Reading a nanobody interface with the purine nucleotide synthesis repressor

How does a binder cover exposed aromatic and aliphatic side chains while accommodating the charged groups around them? That is the problem posed by this largely helical site on the purine nucleotide synthesis repressor, and the binder facing it is a 122-residue nanobody.

Target sequence: MLRADEEKIVWLFENYSGYRIAKESGVSQPLIARLINGTRELKNVSFETASKLNQCAERLIKDDFKCE

Starting nanobody: EVQVVESGGGLVQPGGSLRLSCAASGFTLPPSNVVFGWYRQAPGNQHERVAIIASESFTLYPDSVKGRFTISRDNAKNTGYLQMNSLKSEDTAVYYCATGLPRGKGTPDIYWGQGTQVTVSS

Co-folded model of the target and the binder:
Amino acid sequence: MLRADEEKIVWLFENYSGYRIAKESGVSQPLIARLINGTRELKNVSFETASKLNQCAERLIKDDFKCE
Amino acid sequence: EVQVVESGGGLVQPGGSLRLSCAASGFTLPPSNVVFGWYRQAPGNQHERVAIIASESFTLYPDSVKGRFTISRDNAKNTGYLQMNSLKSEDTAVYYCATGLPRGKGTPDIYWGQGTQVTVSS
């Protein structure tokens, strides 16, 4: 099921580079750059795009904050 | 320098509850930016992540504990919590707290406590 949680996406933008986000989410780097600098509002992207960013945040925190 | 101390473990009957605490000290990081995570390991098994909290509403749980465990934090005390309800024998493990920043922000250190034993047995 697709999900999009704005707080997770904002957290993603605050903690990761646009390059890494594009690579891990599959969302275009130019769109991510506009979302980060505020020239495009998150509420105006497709639900599919927001869901990709949400899934990216969840995956990255699991991968990068782990034991071993 | 940085210390992470778990507490609240113990022996409990199936169906019971425990609340674990994770006191972190010695950080120079802003409290709201750190992540808290709870992991557990039973003998002979790999570590299992049972909860992460990155912000007030950014929490993650595996299906094995979803609906039974709740992670929370108190930024003023620099403390994370794990409320464990409806405990089952398979929840028996040493529970470890981890805190710090995700590795994707450069060279963050992740700090682990020594663990607290949780035993669910009749």
């Amino acid at each position: 099921m697709l999900r999009a949680d704005e707080e997770k996406i904002v957290w993603l933008f605050e903690n990761y580079s646009g390059y890494r986000i594009a690579k891990e989410s599959g969302v275009s780097q130019p769109l991510i750059a506009r979302l980060i600098n505020g020239t495009r509002e998150l509420k105006n992207v497709s639900f599919e795009t927001a869901s990709k960013l949400n899934q990216c945040a969840e995956r990255l925190i699991k991968d990068d904050f782990k034991c071993e | 320098e940085v210390q992470v101390v778990e507490s609240g473990g113990g022996l409990v009957q199936p169906g019971g509850s425990l609340r674990l605490s994770c006191a972190a000290s010695g950080f120079t990081l802003p409290p709201s930016n750190v992540v808290f995570g709870w992991y557990r390991q039973a003998p002979g098994n790999q570590h299992e992540r049972v909860a992460i909290i990155a912000s007030e509403s950014f929490t993650l749980y595996p299906d094995s504990v979803k609906g039974r465990f709740t992670i929370s934090r108190d930024n003023a005390k620099n403390t994370g919590y794990l409320q464990m309800n409806s405990l089952k024998s398979e929840d028996t493990a040493v529970y470890y707290c981890a805190t710090g920043l995700p590795r994707g922000k450069g060279t963050p250190d992740i700090y682990w406590g020594q663990g607290t034993q949780v035993t669910v047995s009749s």

All structures here are computed, and each binding verdict is predicted from a modeled interface, not measured. Numbering is sequential along each chain and follows no antibody scheme. Each step mutates the incumbent, the best nanobody so far, and is compared with it.

1. Binder T99, in the CDR3 loop, grazes target F65. What does T99V do? Prediction: the ranking is about level, and the incumbent stays. Valine trades a hydroxyl for a methyl and makes no steady target contact, suggesting that the hydroxyl contributes little.

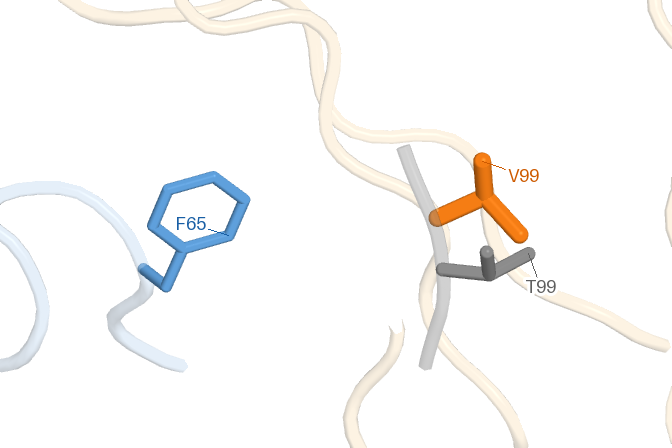
T99V beside target F65, with the old side chain gray, the new one orange and target residues blue. Each close-up shows one of several predicted models, with close polar atoms joined by dashes; the text follows the consensus of the predictions, so the two can differ.

2. Binder F58, in CDR2, rests against target K8, W11, A57, E58 and I61. How does F58A fare? Prediction: it ranks far lower. No reliable bound arrangement emerges, probably because a methyl cannot cover the surface that the ring does.

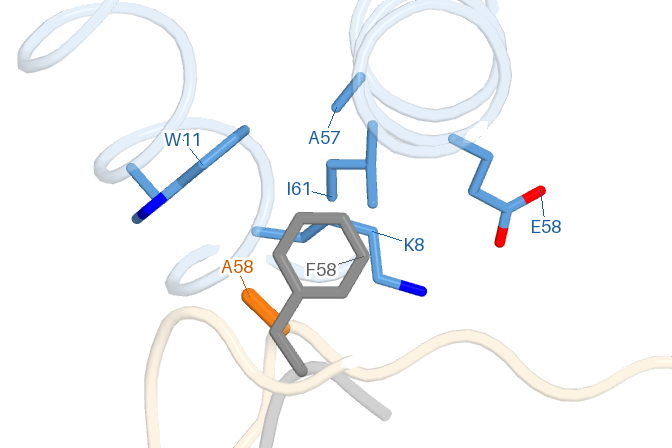
F58A with target K8, W11, A57, E58 and I61.

3. Binder N33, in CDR1, has no steady target contact, while T99 grazes target F65. What follows from N33R+T99V? Prediction: the pair is predicted to bind better, and both mutations are carried forward. R33 lightly touches target E14 and N15, and V99 brushes target F65. Since T99V alone changes little, arginine is the likelier contributor, perhaps through attraction to the glutamate.

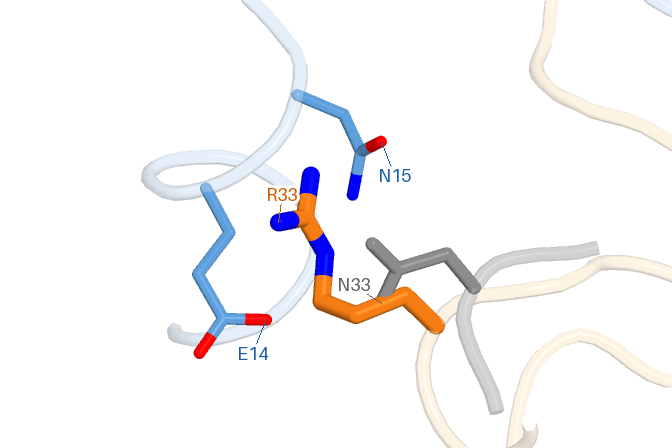
N33R with target E14 and N15.

4. Binder G100, in CDR3, skims target F65. What happens with G100P? Prediction: it comes out far behind. The model cannot place the nanobody with confidence, possibly because proline forbids a backbone shape that glycine allows.

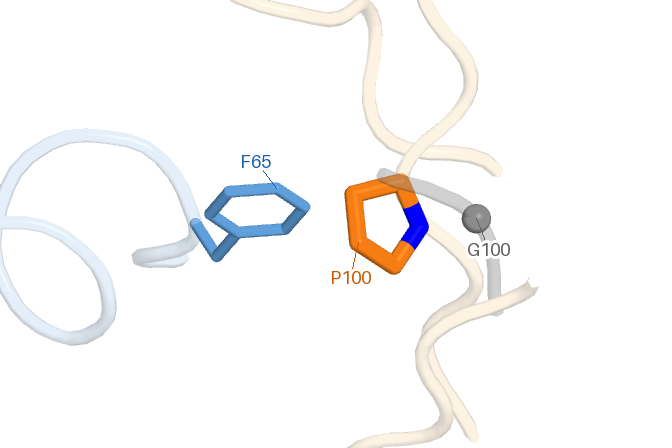
G100P beside target F65.

5. Binder A54, in CDR2, sits against target W11. Where does A54F rank? Prediction: far lower. There is no dependable pose to inspect, but a phenyl ring may be too bulky for the space beside the tryptophan.

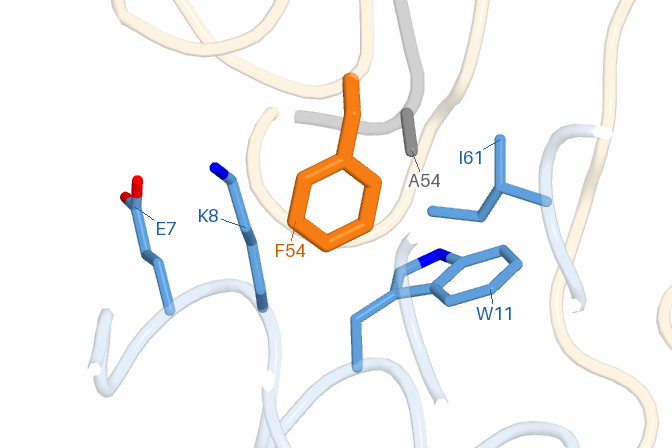
A54F with target E7, K8, W11 and I61.

6. Binder F58 spans the target patch around W11 and I61. What about F58V? Prediction: this variant is predicted to bind far worse. Its placement is uncertain, and valine, though hydrophobic, probably lacks the reach of the ring.

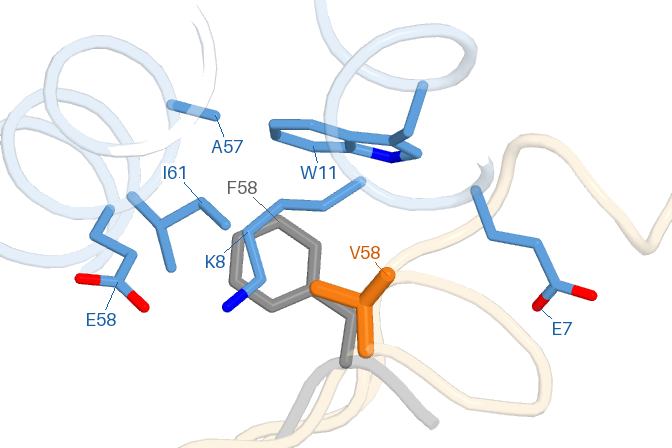
F58V with target E7, K8, W11, A57, E58 and I61.

7. In CDR1, binder V35 leans on target F65, which binder F36 only brushes. How does V35F+F36L compare? Prediction: it ranks far lower. No convincing complex forms in the model. Crowding at position 35 or altered nanobody packing at 36 could be responsible, and the pair cannot separate them.

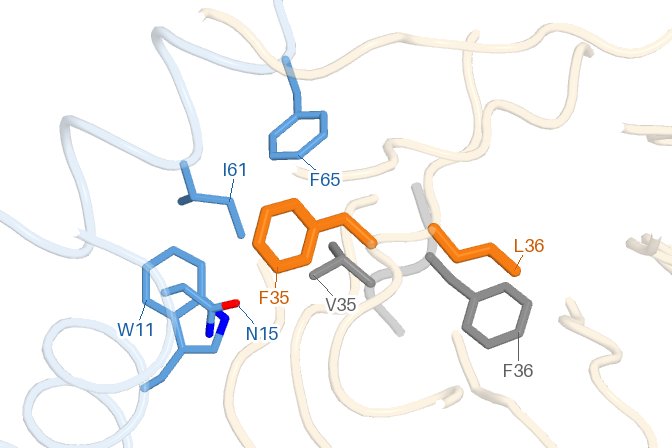
V35F+F36L with target W11, N15, I61 and F65.

8. Binder R33 lightly touches target E14 and N15, and binder G104, in CDR3, skims target Y16, R20 and D64. What does R33E+G104K bring? Prediction: the pair comes out behind. E33 has no steady contact, K104 hydrogen-bonds to the backbone of target F13, and binder S55 and P102 lose packing. Repulsion between E33 and target E14 is plausible, but neither mutation is tested alone.

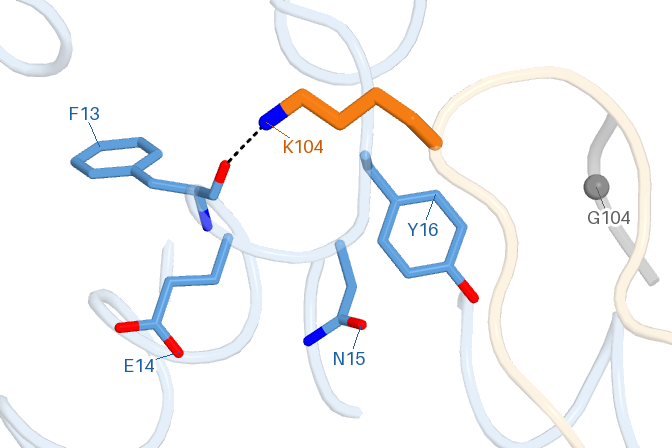
G104K with target F13, E14, N15 and Y16, the old binder overlaid on the new pose.

9. Binder L60, in CDR2, lies against target E58 and K62. What is the effect of L60I? Prediction: a near tie, so leucine stays. Isoleucine keeps target K62 but loses E58. Elsewhere, binder R33 gains a hydrogen bond to target N15 and CDR3 contacts shift, so gains and losses may cancel.

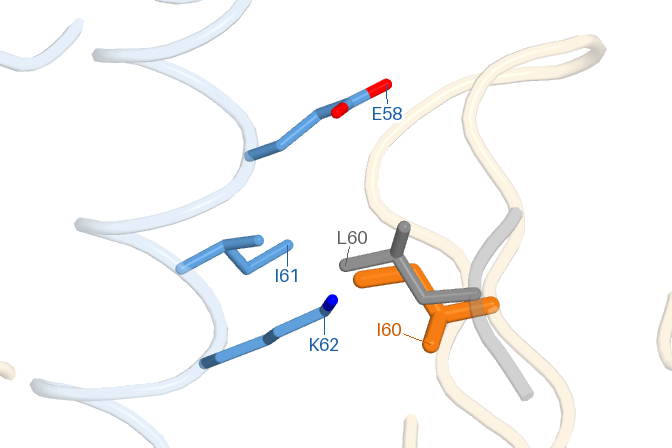
L60I with target E58, K62 and I61.

10. Binder F58 contacts target K8, W11, A57, E58 and I61. How does F58L do? Prediction: it is predicted to bind worse. Leucine holds target K8, W11 and E58 but loses A57 and I61, while binder S32 gains hydrogen bonds. The setback is smaller than with alanine or valine, suggesting that leucine partly fills the ring's place.

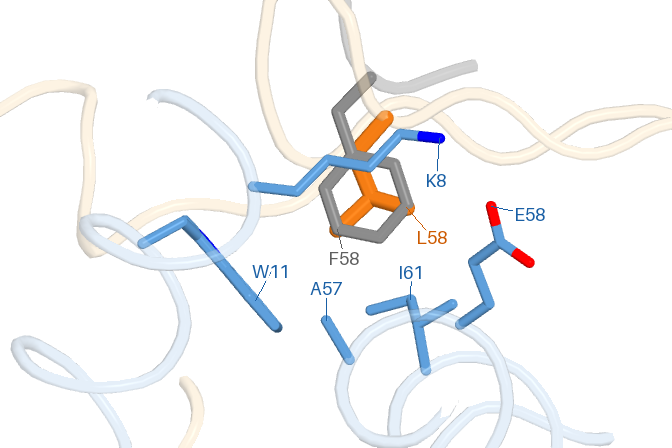
F58L with target K8, W11, A57, E58 and I61.

11. Binder K105, in CDR3, rests on target Y16. What comes of K105H? Prediction: the rank hardly moves, and lysine is retained. Histidine keeps that contact and adds packing and a hydrogen bond with target R20. The contacts do not explain why this earns nothing.

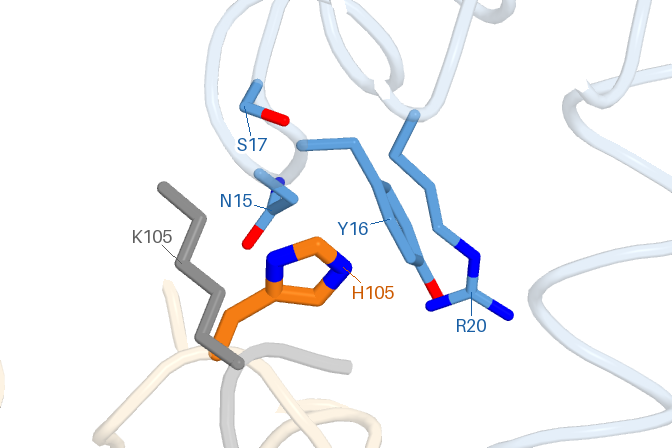
K105H with target N15, Y16, S17 and R20.

12. The ring of binder F58 lies against target W11, I61 and their neighbors. Where does F58M land? Prediction: far behind the incumbent. The model finds no trustworthy pose, which suggests that a flexible hydrophobic chain is a poor substitute for a flat, rigid ring.

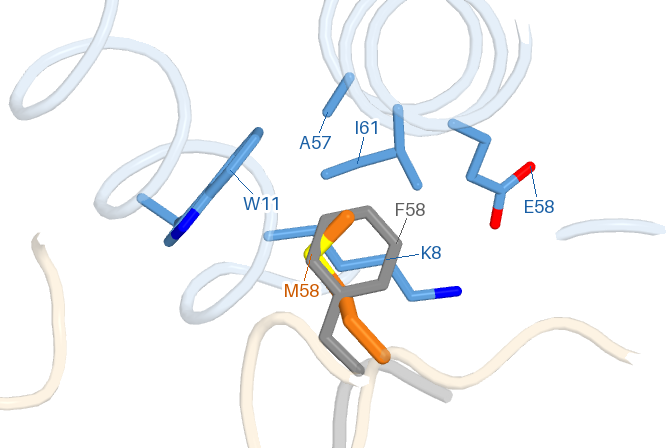
F58M with target K8, W11, A57, E58 and I61.

13. Binder S55, in CDR2, touches and hydrogen-bonds to target E7, while binder G104 skims target Y16, R20 and D64. How does S55K+G104Y rank? Prediction: about the same, and neither mutation is kept. K55 lies along target E7 and W11 and forms a salt bridge with target E14, whereas Y104 finds no steady partner. The bridge may merely offset the lost hydrogen bond, though other contacts also shift.

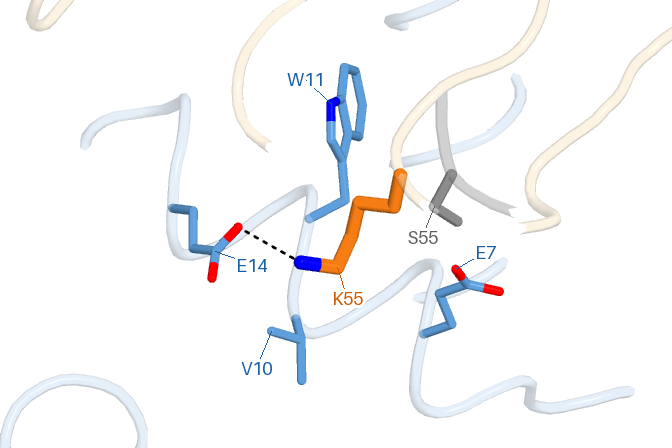
S55K with target E7, V10, W11 and E14.

14. The methyl of binder A54 meets target W11. What does A54L do? Prediction: it is predicted to bind far worse. As with phenylalanine, the complex is poorly defined, so size is the likely obstacle for both.

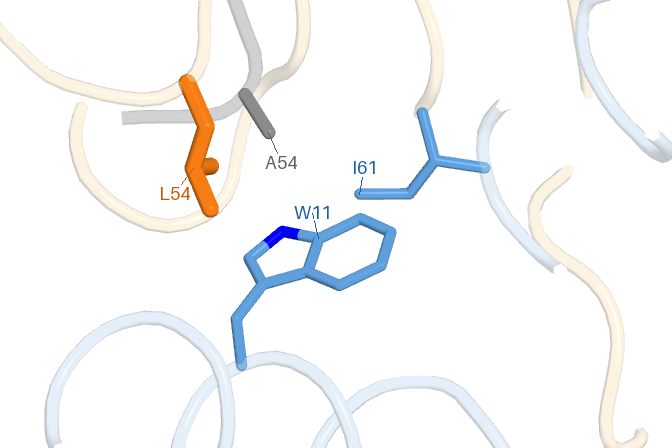
A54L with target W11 and I61.

15. Binder F58 touches the target's acidic E58 as well as its hydrophobic W11 and I61. What results from F58R? Prediction: it ranks far lower. No pose is credible. Any attraction to the glutamate probably fails to repay losing the ring and burying a charge.

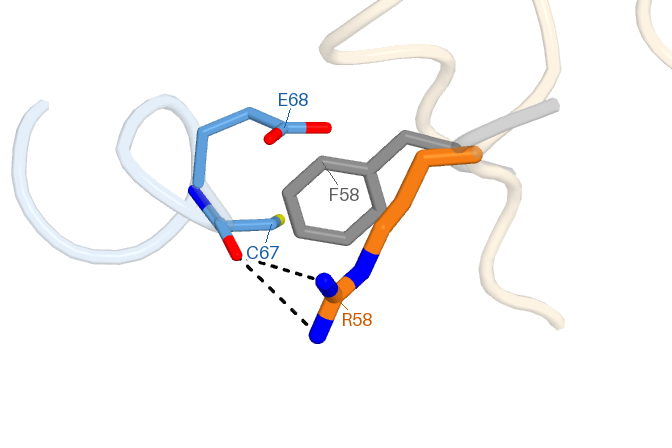
F58R with target C67 and E68, the old binder overlaid on the new pose.

16. Binder P102, in CDR3, contacts target W11, Y16 and D64. How does P102F fare? Prediction: it comes out far ahead and becomes the incumbent. F102 nestles against target W11, N15 and Y16. Binder S32 gains hydrogen bonds to target E14 and N15, and binder R33 forms a salt bridge with that glutamate, although binder R103 loses its backbone bond to target D64. The ring probably covers the aromatic patch more fully and may help seat CDR1.

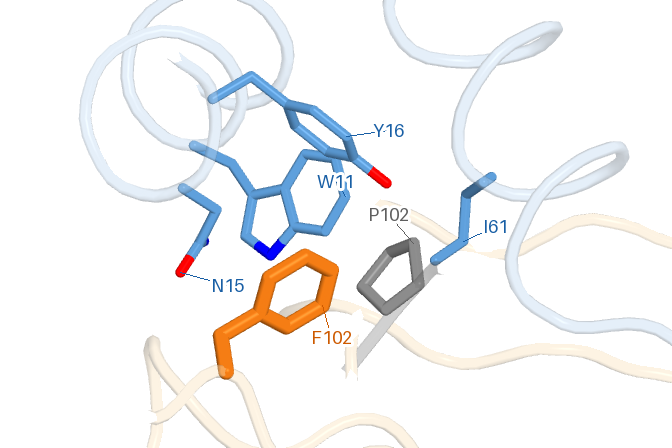
P102F with target W11, N15, Y16 and I61, the old binder overlaid on the new pose.

17. Binder L60 rests on target E58 and K62, and binder V99 grazes target F65. What about L60I+V99T? Prediction: essentially level, leaving the incumbent in place. I60 keeps only target K62, T99 still grazes target F65, and binder I52 loses target I61. Both positions again seem tolerant of similarly sized replacements.

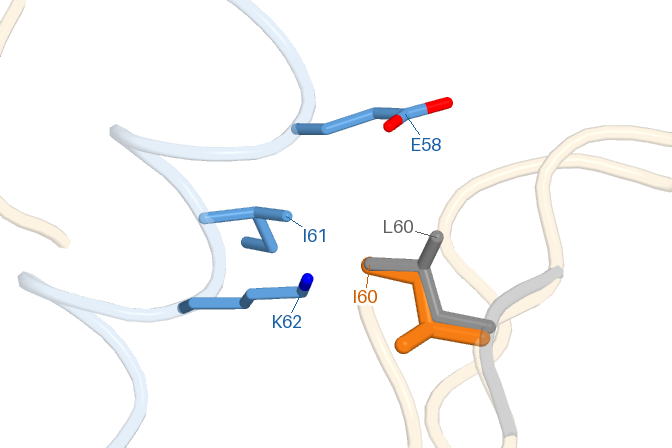
L60I with target E58, I61 and K62.

The best design overall carries N33R+T99V+P102F and ranks far higher than the start, with moderate confidence in its predicted interface.

Final nanobody: EVQVVESGGGLVQPGGSLRLSCAASGFTLPPSRVVFGWYRQAPGNQHERVAIIASESFTLYPDSVKGRFTISRDNAKNTGYLQMNSLKSEDTAVYYCAVGLFRGKGTPDIYWGQGTQVTVSS

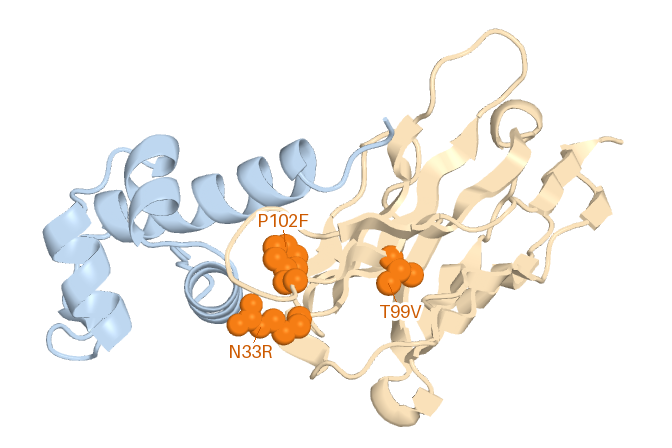
The final complex, with the target pale blue, the binder pale orange and the side chains of N33R+T99V+P102F as orange spheres.

The predictions favor aromatic rings around target W11. Phenylalanine at binder position 58 reaches from there to target I61 and outranks every replacement tried, while phenylalanine at 102 extends the coverage to target Y16. Binder position 54, against the same tryptophan, does best as a small alanine.

At the polar edge, the models favor arginine at binder position 33 near target E14, though it is only ever changed alongside another residue. Binder V35, I52 and I110 supply hydrophobic cover for target F65, but their separate contributions are untested. Positions 60 and 99 accept conservative swaps, and extra polar contacts from 55 or 105 bring no clear gain in the variants tried.

The predictions argue against bulk at binder position 54, proline at 100, loss of the ring at 58, and the pairs V35F+F36L and R33E+G104K.